# Replacements in a Nanobody Against RsmD: Predicted Effects at the Interface

Target, 16S rRNA (guanine(966)-N(2))-methyltransferase RsmD from Bacteria: MRITSGQYRGRVLEGPKSDKVRPTSDKVRQAIFNILNHGAKPLDGASVLDLFCGTGGLGIEALSNGASAVHFVDMDTSLIRKNIDKLGIGDEAQVTRKDVLKFHTPKTYDFIFMDPPYHMELAHKTLEHLQSLGVMKPDSLLIVETEKEAKLPPSFKIIQEKIYGDIKVSFLEQDQ

Starting binder, a VHH nanobody, with each chain numbered sequentially: EVQLVESGGGLVQAGGSLRLSCVASGILLDRGPTAWYRQPPGNERDWVATIYGTRISYADSVKGRFTVSRDNAKNTLYLQMNSLEPEDTATYYCWDSTYQIWGQGTLVTVSS

A model of the two together, with the target as the first chain:
């Protein structure tokens, strides 16, 4: 698993020892950040939340492309802690070991990534949870990876959606 | 002027009850999630409870003992605290997500 762009391009991340954790592919992550880097909302200097972070690929790619800080949340933080140490990014990274559905913070973020395990209920439950947290500004951008048949709560404004094989990536804002 | 003002703190014996109030001015509390946080002496600020519309959630340490509510007509957030324990001693803060604003806090001291 490699960082695909930015200042850490080509750096190799530690991956899971078992097949139970499936990180976002390098190709899909590259496509996501190609969209973000050409979008209207600047990634440079942004604050980022990486939910279900796994290896931290999404949040680390954001740092590589100019984000100033990333908050990583997962039930298992062993891999992300190794990758933070390997890259020397401790000053830019906050790590919380917690069930995402029980996670609470008074902070807001410019970009929020979520790549939950492929269960349609978990993505839906997490989106509902995010609405109750107050972590999104009016212009915050939420990037959700799901199976392509997944239905999202109607309370989010869909900016765009892309299909990559069996995966759907949805770019969402809060509906005003 | 936008502000949140907490009240109702004080000294109470273990097993006792207190009701905290948070009155908002310059904003409406029903526009997004609102919450109670607490900061025990010498510690970080911890989440206690959140209310957003009909959705209410509590930290595990306070479930069954604390009840959050909101009176939209009075623009006031409440925290009913029952069966208080010495570990509940903290400064309690009201927080509004829409404006990202904190109150000044109200001190709760639970004596053993």
């Amino acid at each position: 698993m490699r960082i695909t762009s930015g200042q850490y391009r080509g750096r190799v991340l530690e991956g899971p020892k078992s097949d139970k954790v499936r990180p976002t592919s390098d190709k899909v992550r590259q496509a996501i950040f190609n969209i973000l880097n050409h979008g209207a909302k600047p990634l440079d200097g942004a604050s980022v939340l990486d939910l279900f972070c796994g290896t931290g690929g999404l949040g680390i790619e954001a740092l590589s492309n100019g984000a100033s800080a990333v908050h990583f949340v997962d039930m298992d933080t062993s891999l992300i802690r190794k990758n933070i140490d390997k890259l020397g990014i401790g000053d830019e990274a906050q790590v919380t070991r917690k069930d995402v559905l029980k996670f609470h913070t008074p902070k807001t973020y410019d970009f929020i990534f979520m790549d939950p395990p492929y269960h349609m209920e978990l993505a839906h439950k997490t989106l509902e949870h995010l609405q109750s947290l107050g972590v999104m500004k009016p212009d915050s951008l939420l990037i959700v990876e799901t199976e392509k048949e997944a239905k999202l709560p109607p309370s989010f404004k869909i900016i765009q959606e892309k299909i990559y094989g069996d995966i759907k990536v949805s770019f969402l804002e809060q509906d005003q | 002027e936008v502000q949140l003002v907490e009240s109702g703190g004080g000294l109470v014996q273990a097993g006792g009850s207190l009701r905290l109030s948070c009155v908002a001015s310059g904003i409406l509390l029903d526009r997004g999630p609102t919450a109670w946080y607490r900061q025990p002496p010498g510690n970080e600020r911890d989440w206690v409870a959140t209310i957003y519309g009909t959705r209410i959630s509590y930290a595990d340490s306070v479930k069954g003992r604390f009840t959050v509510s909101r009176d939209n007509a009075k623009n006031t957030l409440y925290l009913q605290m029952n069966s208080l324990e010495p570990e509940d001693t903290a400064t309690y803060y009201c927080w509004d997500s829409t404006y990202q604003i904190w109150g000044q806090g109200t001190l709760v001291t639970v004596s053993s």

Every structure, contact and change in binding described here is computed; none has been measured.

## CDR2 at His104 and Ser132

Trial 1 combines Y52P and S57W, both in CDR2 of the binder. It would seem that Y52P with S57W leaves predicted affinity for the target lower. In the starting design, Tyr52 lies against target residues Gln131 and Ser132, while Ser57 only grazes target His104. With both replacements in place, neither new side chain can be positioned reliably in the model. One plausible reason is that proline gives up tyrosine's aromatic ring and hydroxyl beside two polar target residues. The two replacements are not separated, so the loss cannot be assigned to either. The starting design remains the incumbent.

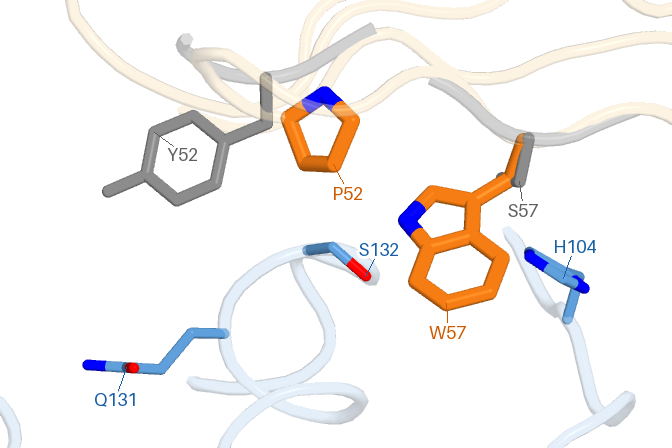
Close-up of Y52P and S57W laid onto the earlier design's pose, with the old side chains gray, the new ones orange and target residues His104, Gln131 and Ser132 blue. Throughout, dashed lines are the polar contacts of just the one model drawn; some don't hold up in repeat predictions, and the text doesn't count them.

Trial 2 makes one replacement, S57D, at the same CDR2 position. Predicted binding of this binder to the target, given S57D, rises. Ser57 has only a marginal contact with target His104; Asp57 makes light contacts with His104, His129 and Ser132. The contacts stay slight, but they reach more of the target. Aspartate's negative charge may suit a spot between two histidines, which can carry some positive charge. S57D is carried forward, and this design becomes the incumbent.

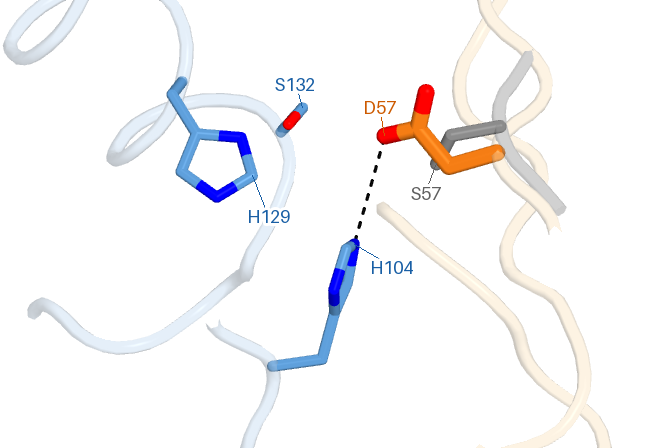
Close-up of S57D with target residues His104, His129 and Ser132.

Trial 3 joins R55H and D57H in CDR2 with W95F in CDR3. Predicted binding deteriorates sharply versus the incumbent. Before the change, Arg55 rests against target Ser132, Asp57 lightly touches His104, His129 and Ser132, and Trp95 covers target Pro106. Afterwards, the model offers no dependable placement for any of the three new side chains. D57H removes a negative charge close to two target histidines, which may contribute. The trial does not show how much each replacement matters, W95F included. None is kept.

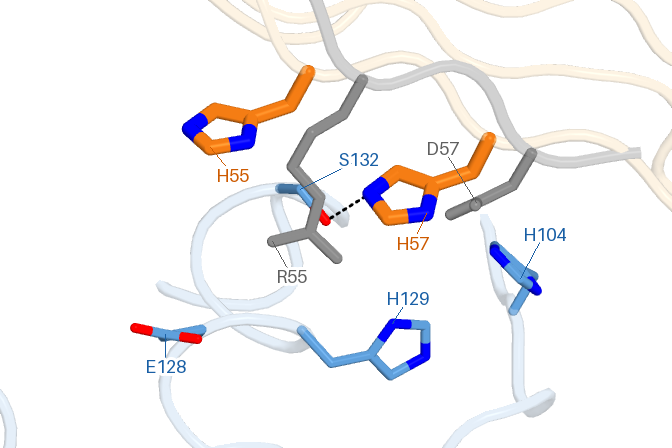
Close-up of R55H and D57H with target residues His104, Glu128, His129 and Ser132.

## CDR3 along Pro106 and Gly134

Trial 4 tests S97H alone, in CDR3. It would seem that S97H leaves predicted affinity for the target much lower. Ser97 makes only a glancing contact with target Gly134, and His97 has no trustworthy position in the model. Histidine is considerably larger than serine, so it may lack room while Trp95 is its neighbor in the loop. The incumbent keeps Ser97.

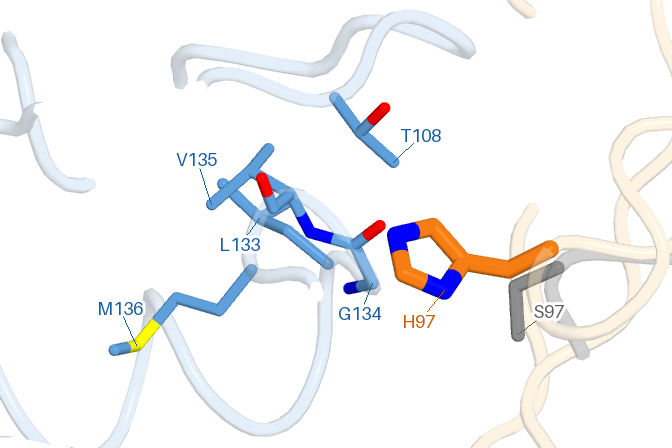
Close-up of S97H laid onto the earlier design's pose, with target residues Thr108, Leu133, Gly134, Val135 and Met136.

Trial 5 replaces another CDR3 residue, Q100L. Predicted binding of this binder to the target, given Q100L, drops steeply. Gln100 sits against target Thr108, and Leu100 cannot be placed with confidence. Leucine is similar in size but has no polar amide, which may be a poor exchange beside a polar threonine. That single contact does not explain the scale of the loss. Gln100 stays.

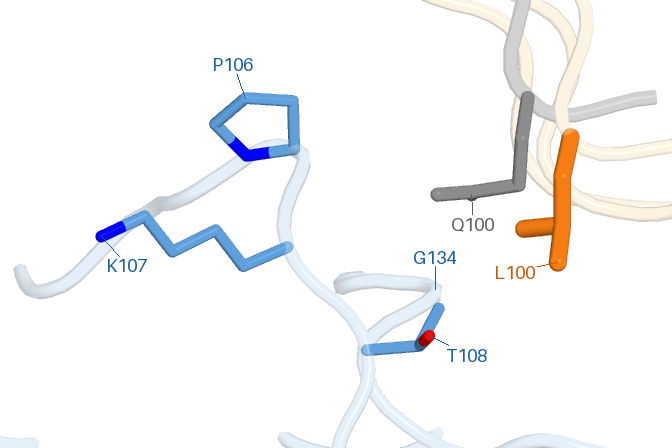
Close-up of Q100L with target residues Pro106, Lys107, Thr108 and Gly134.

Trial 6 pairs W95F with S97H, both in CDR3. Predicted binding improves greatly over the incumbent. Phe95 keeps the contact with target Pro106 that Trp95 had. His97, replacing a serine that barely reached Gly134, now lies against both Pro106 and Gly134, and its side chain hydrogen-bonds to the backbone of Leu133. Elsewhere, binder Asp60 gains a salt bridge with target Lys102, and Gln100 gains a hydrogen bond to the backbone of Pro106; Pro33 loses its contact with Leu133.

S97H alone was predicted to be harmful in this same background, so its benefit here depends on W95F. The smaller phenylalanine may make room for histidine. W95F has not been tried alone, so its separate effect is unknown. Both replacements are carried forward in the new incumbent.

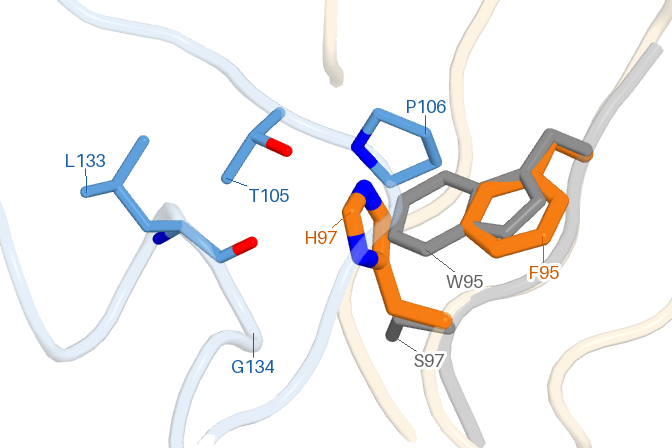
Close-up of W95F and S97H with target residues Thr105, Pro106, Leu133 and Gly134.

Trial 7 combines D57F in CDR2 with H97S and Y99N in CDR3. It would seem that this trio leaves predicted affinity for the target much lower. Phe57 gains firmer contact with target His104 and Ser132 than Asp57 had. Ser97 hydrogen-bonds to the backbone of Gly134, but His97's contacts with Pro106 and Gly134 and its bond to Leu133 are gone. Arg55 also loses a hydrogen bond to His129 and its contact with Ser132. Position 99 has no steady target contact before or after. The loss of histidine's larger ring surface at Pro106 may outweigh what Phe57 adds, though the three effects are not isolated. The incumbent stands.

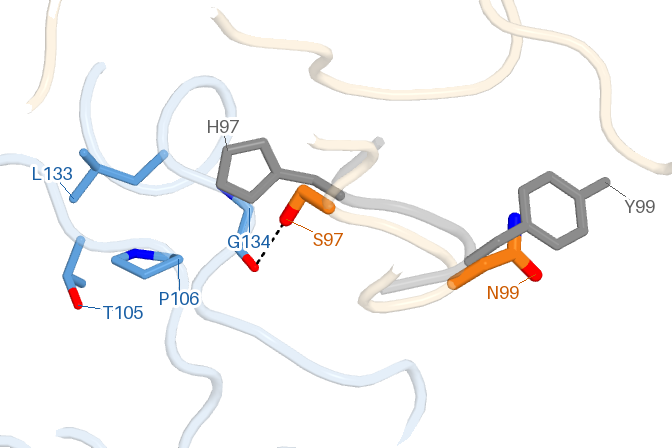
Close-up of H97S and Y99N with target residues Thr105, Pro106, Leu133 and Gly134.

Trial 8 brings together D57S in CDR2 and F95Y and H97L in CDR3. Predicted binding of this binder to the target, given these three replacements, drops heavily. The incumbent's Asp57 grazes His104, His129 and Ser132, its Phe95 covers Pro106, and its His97 both touches Pro106 and Gly134 and bonds to the backbone of Leu133. None of the three substitutes settles into a dependable pose. Leucine cannot make histidine's side-chain hydrogen bond, which may be part of the cost. The individual shares remain unknown, and nothing is carried forward.

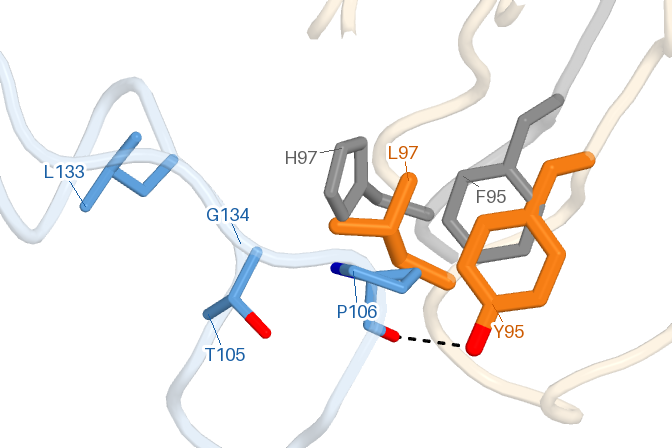
Close-up of F95Y and H97L with target residues Thr105, Pro106, Leu133 and Gly134.

## CDR1 and its neighbors near Ser132 and Gly134

Trial 9 introduces P33T and T34V in CDR1 together with G53K in CDR2. Predicted binding improves over the incumbent. Pro33 lies against target Ser132. Thr33 instead forms a side-chain hydrogen bond to the backbone of Ser132 and rests against Gly134. Neither Val34 nor Lys53 has a steady target contact, and the same was true of the residues they replace. His97 also gains a hydrogen bond to the backbone of Gly134. Threonine's hydroxyl offers a hydrogen bond that proline's side chain cannot, a likely but unisolated contribution. All three replacements are carried forward, making this the incumbent.

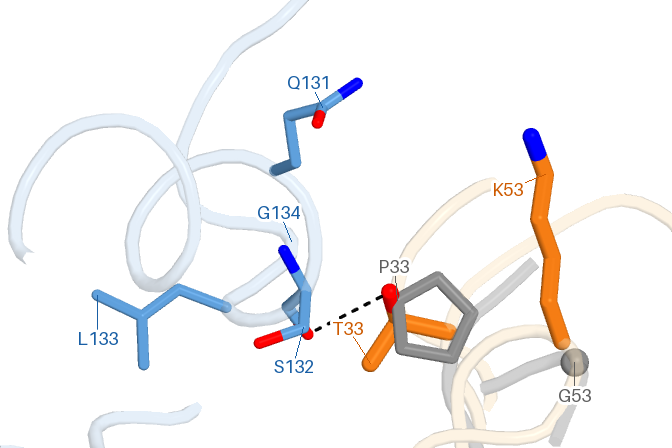
Close-up of P33T and G53K with target residues Gln131, Ser132, Leu133 and Gly134.

Trial 10 changes one CDR3 residue, F95D. It would seem that F95D leaves predicted affinity for the target far lower. Phe95 lies against target Pro106; Asp95 has no reliable placement. A small, charged side chain is probably a poor substitute for an aromatic ring facing nonpolar proline. Because this is the only replacement, the predicted loss belongs to position 95. Phe95 is retained.

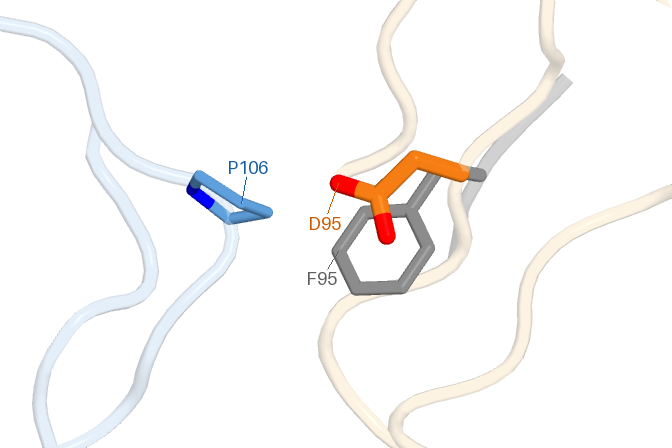
Close-up of F95D with target residue Pro106.

Trial 11 pairs T33Y in CDR1 with Q100I in CDR3. Predicted binding of this binder to the target, given T33Y and Q100I, drops severely. Thr33 bonds to the backbone of target Ser132 and touches Gly134, while Gln100 bonds to the backbone of Pro106. The model cannot place either new residue securely. Isoleucine has no side-chain group for Gln100's hydrogen bond, and tyrosine is much bulkier than threonine; either could matter. The incumbent is unchanged.

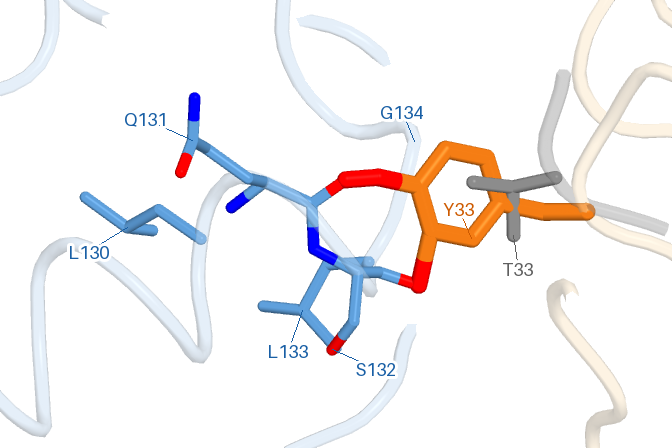
Close-up of T33Y with target residues Leu130, Gln131, Ser132, Leu133 and Gly134.

Trial 12 combines T33N in CDR1 with T50V in CDR2. Predicted binding deteriorates markedly versus the incumbent. Thr33 provides the bond to Ser132 and the contact with Gly134, while Thr50 lightly touches target His104 and Ser132. Both new side chains lack a confident position. Asparagine is polar, so if T33N contributes to the loss, polarity alone is not enough at position 33. Valine, for its part, lacks threonine's hydroxyl. The pair does not reveal which change dominates, and neither is kept.

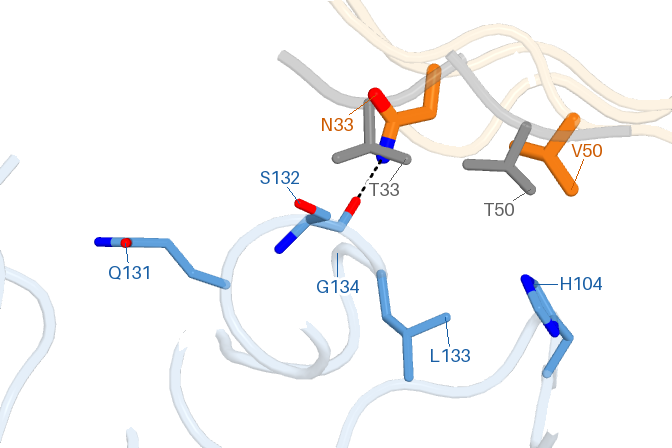
Close-up of T33N and T50V with target residues His104, Gln131, Ser132, Leu133 and Gly134.

Trial 13 joins R55N in CDR2 with F95W and H97L in CDR3. It would seem that the combination leaves predicted affinity for the target much lower. The incumbent's Arg55 bonds to the backbone of target Glu128, Phe95 covers Pro106, and His97 touches Pro106 and Gly134 while bonding to the latter's backbone. No replacement has a well-defined pose. Leucine's inability to hydrogen-bond through its side chain may again count against it, but the trial cannot separate the three. Arg55, Phe95 and His97 remain.

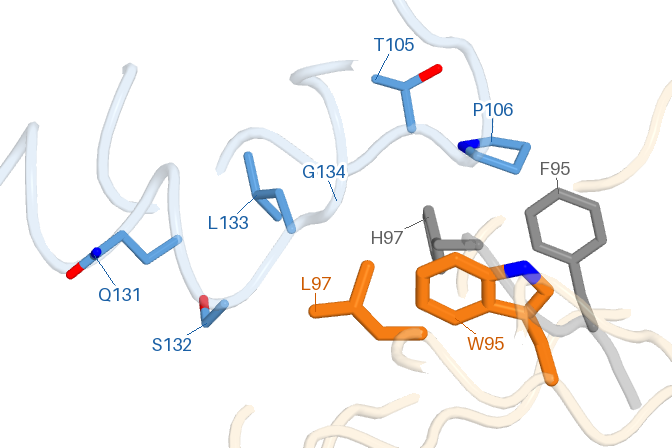
Close-up of F95W and H97L with target residues Thr105, Pro106, Gln131, Ser132, Leu133 and Gly134.

## CDR2 from Glu128 to Ser132

Trial 14 places Y52L and R55Y together in CDR2. Predicted binding of this binder to the target, given Y52L and R55Y, drops. Tyr52 spans target Gln131 and Ser132, whereas Leu52 keeps only Ser132. Tyr55 also sits against Ser132, but Arg55's hydrogen bond to the backbone of Glu128 disappears. The new contact probably does not repay the lost bond and the lost reach to Gln131. Neither replacement is carried forward.

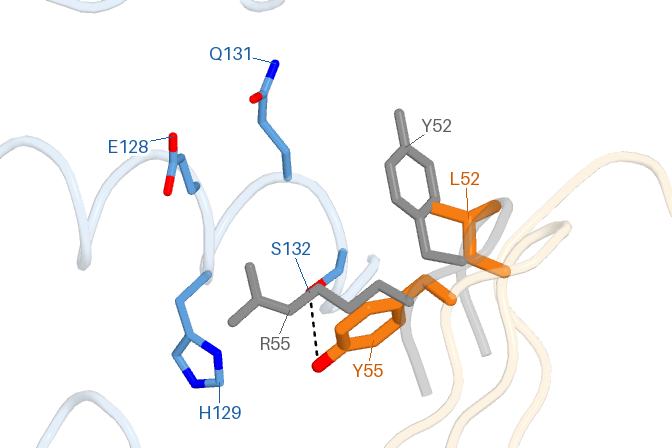
Close-up of Y52L and R55Y with target residues Glu128, His129, Gln131 and Ser132.

Trial 15 makes the single CDR2 replacement T50S. Predicted binding holds steady versus the incumbent. Thr50 has slight contacts with target His104 and Ser132; Ser50 retains only the one with His104. Serine preserves the hydroxyl while dropping a methyl group, a small change that seems to cost little here. With no predicted gain, the incumbent keeps Thr50.

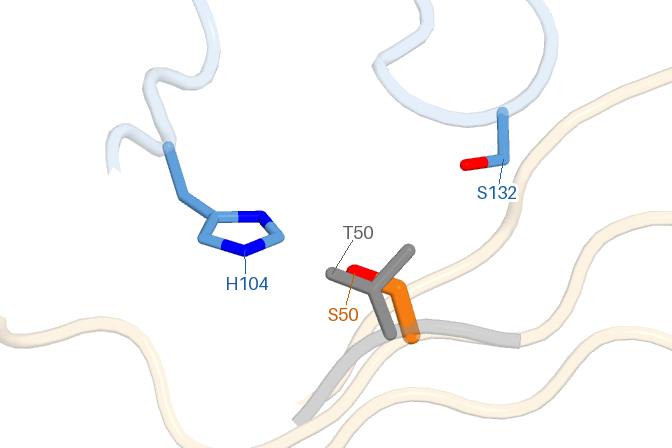
Close-up of T50S with target residues His104 and Ser132.

Trial 16 combines R55M and D57E in CDR2 with Q100L in CDR3. It would seem that these replacements leave predicted affinity for the target lower. Met55 rests against Ser132 but lacks Arg55's bond to the backbone of Glu128. Glu57 preserves the negative charge and the light contacts with His104, His129 and Ser132, adding one with Leu101. Leu100 touches Thr108 but loses Gln100's bond to the backbone of Pro106. Two lost hydrogen bonds offer a reasonable explanation, though the effects remain combined. The incumbent is kept.

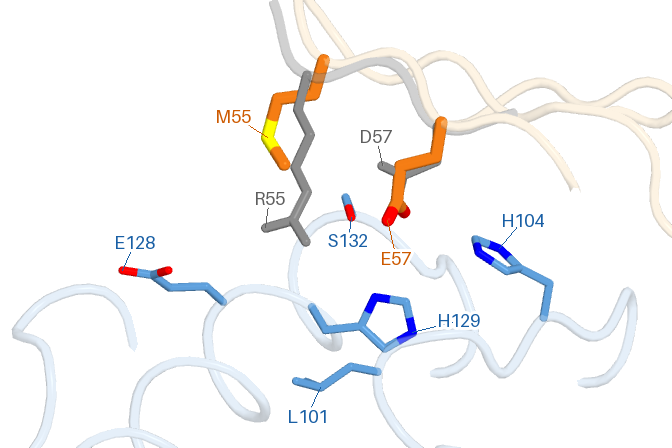
Close-up of R55M and D57E with target residues Leu101, His104, Glu128, His129 and Ser132.

The overall best is therefore the design from trial 9, which carries P33T, T34V, G53K, S57D, W95F and S97H. Its binding is predicted to be far better than that of the starting design.

Final binder: EVQLVESGGGLVQAGGSLRLSCVASGILLDRGTVAWYRQPPGNERDWVATIYKTRIDYADSVKGRFTVSRDNAKNTLYLQMNSLEPEDTATYYCFDHTYQIWGQGTLVTVSS

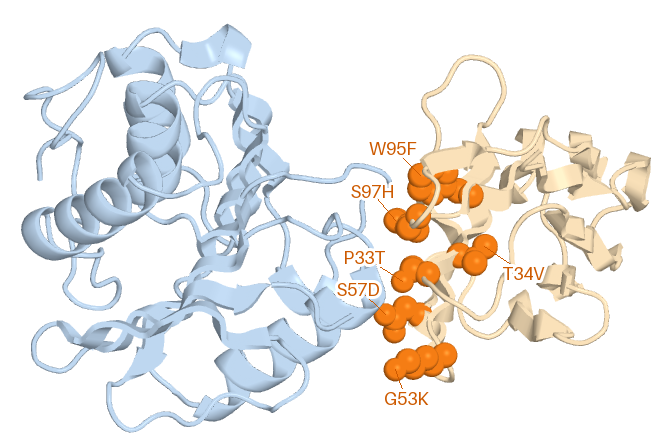
The whole final complex, with the target pale blue, the binder pale orange and the side chains that differ from the start shown as orange spheres.

## What this target wants from a binder

The predictions favor a CDR3 that meets target Pro106 and Gly134 with phenylalanine at 95 and histidine at 97. These two should be treated as a pair: histidine beside Trp95 is predicted to do badly. Aspartate at 95 is clearly disfavored, while tyrosine and tryptophan there fail only in combinations that also remove His97. At position 100, glutamine is favored for its polar side chain; leucine alone is predicted to be costly, and isoleucine appears only in a losing pair.

In CDR1, a small residue with a hydroxyl, threonine at 33, suits the backbone of Ser132 and the surface of Gly134. Tyrosine and asparagine look unpromising there, although each was tested alongside another change.

In CDR2, aspartate at 57 is favored over serine near His104 and His129. Arginine at 55 and tyrosine at 52 appear worth keeping, for the bond to Glu128's backbone and the contact with Gln131 and Ser132, but no trial isolates either. Position 50 tolerates threonine or serine; valine is doubtful.

Tyr37 and Trp102 at Pro106, Trp47 at His104, and Asp60 with Lys102 also belong to the modelled interface. None was varied, so their importance remains open. Overall, the predictions favor aromatic surface at Pro106, side chains that can hydrogen-bond to the target's exposed backbone, and negative charge near its histidines. They caution against trading those polar groups for purely greasy ones.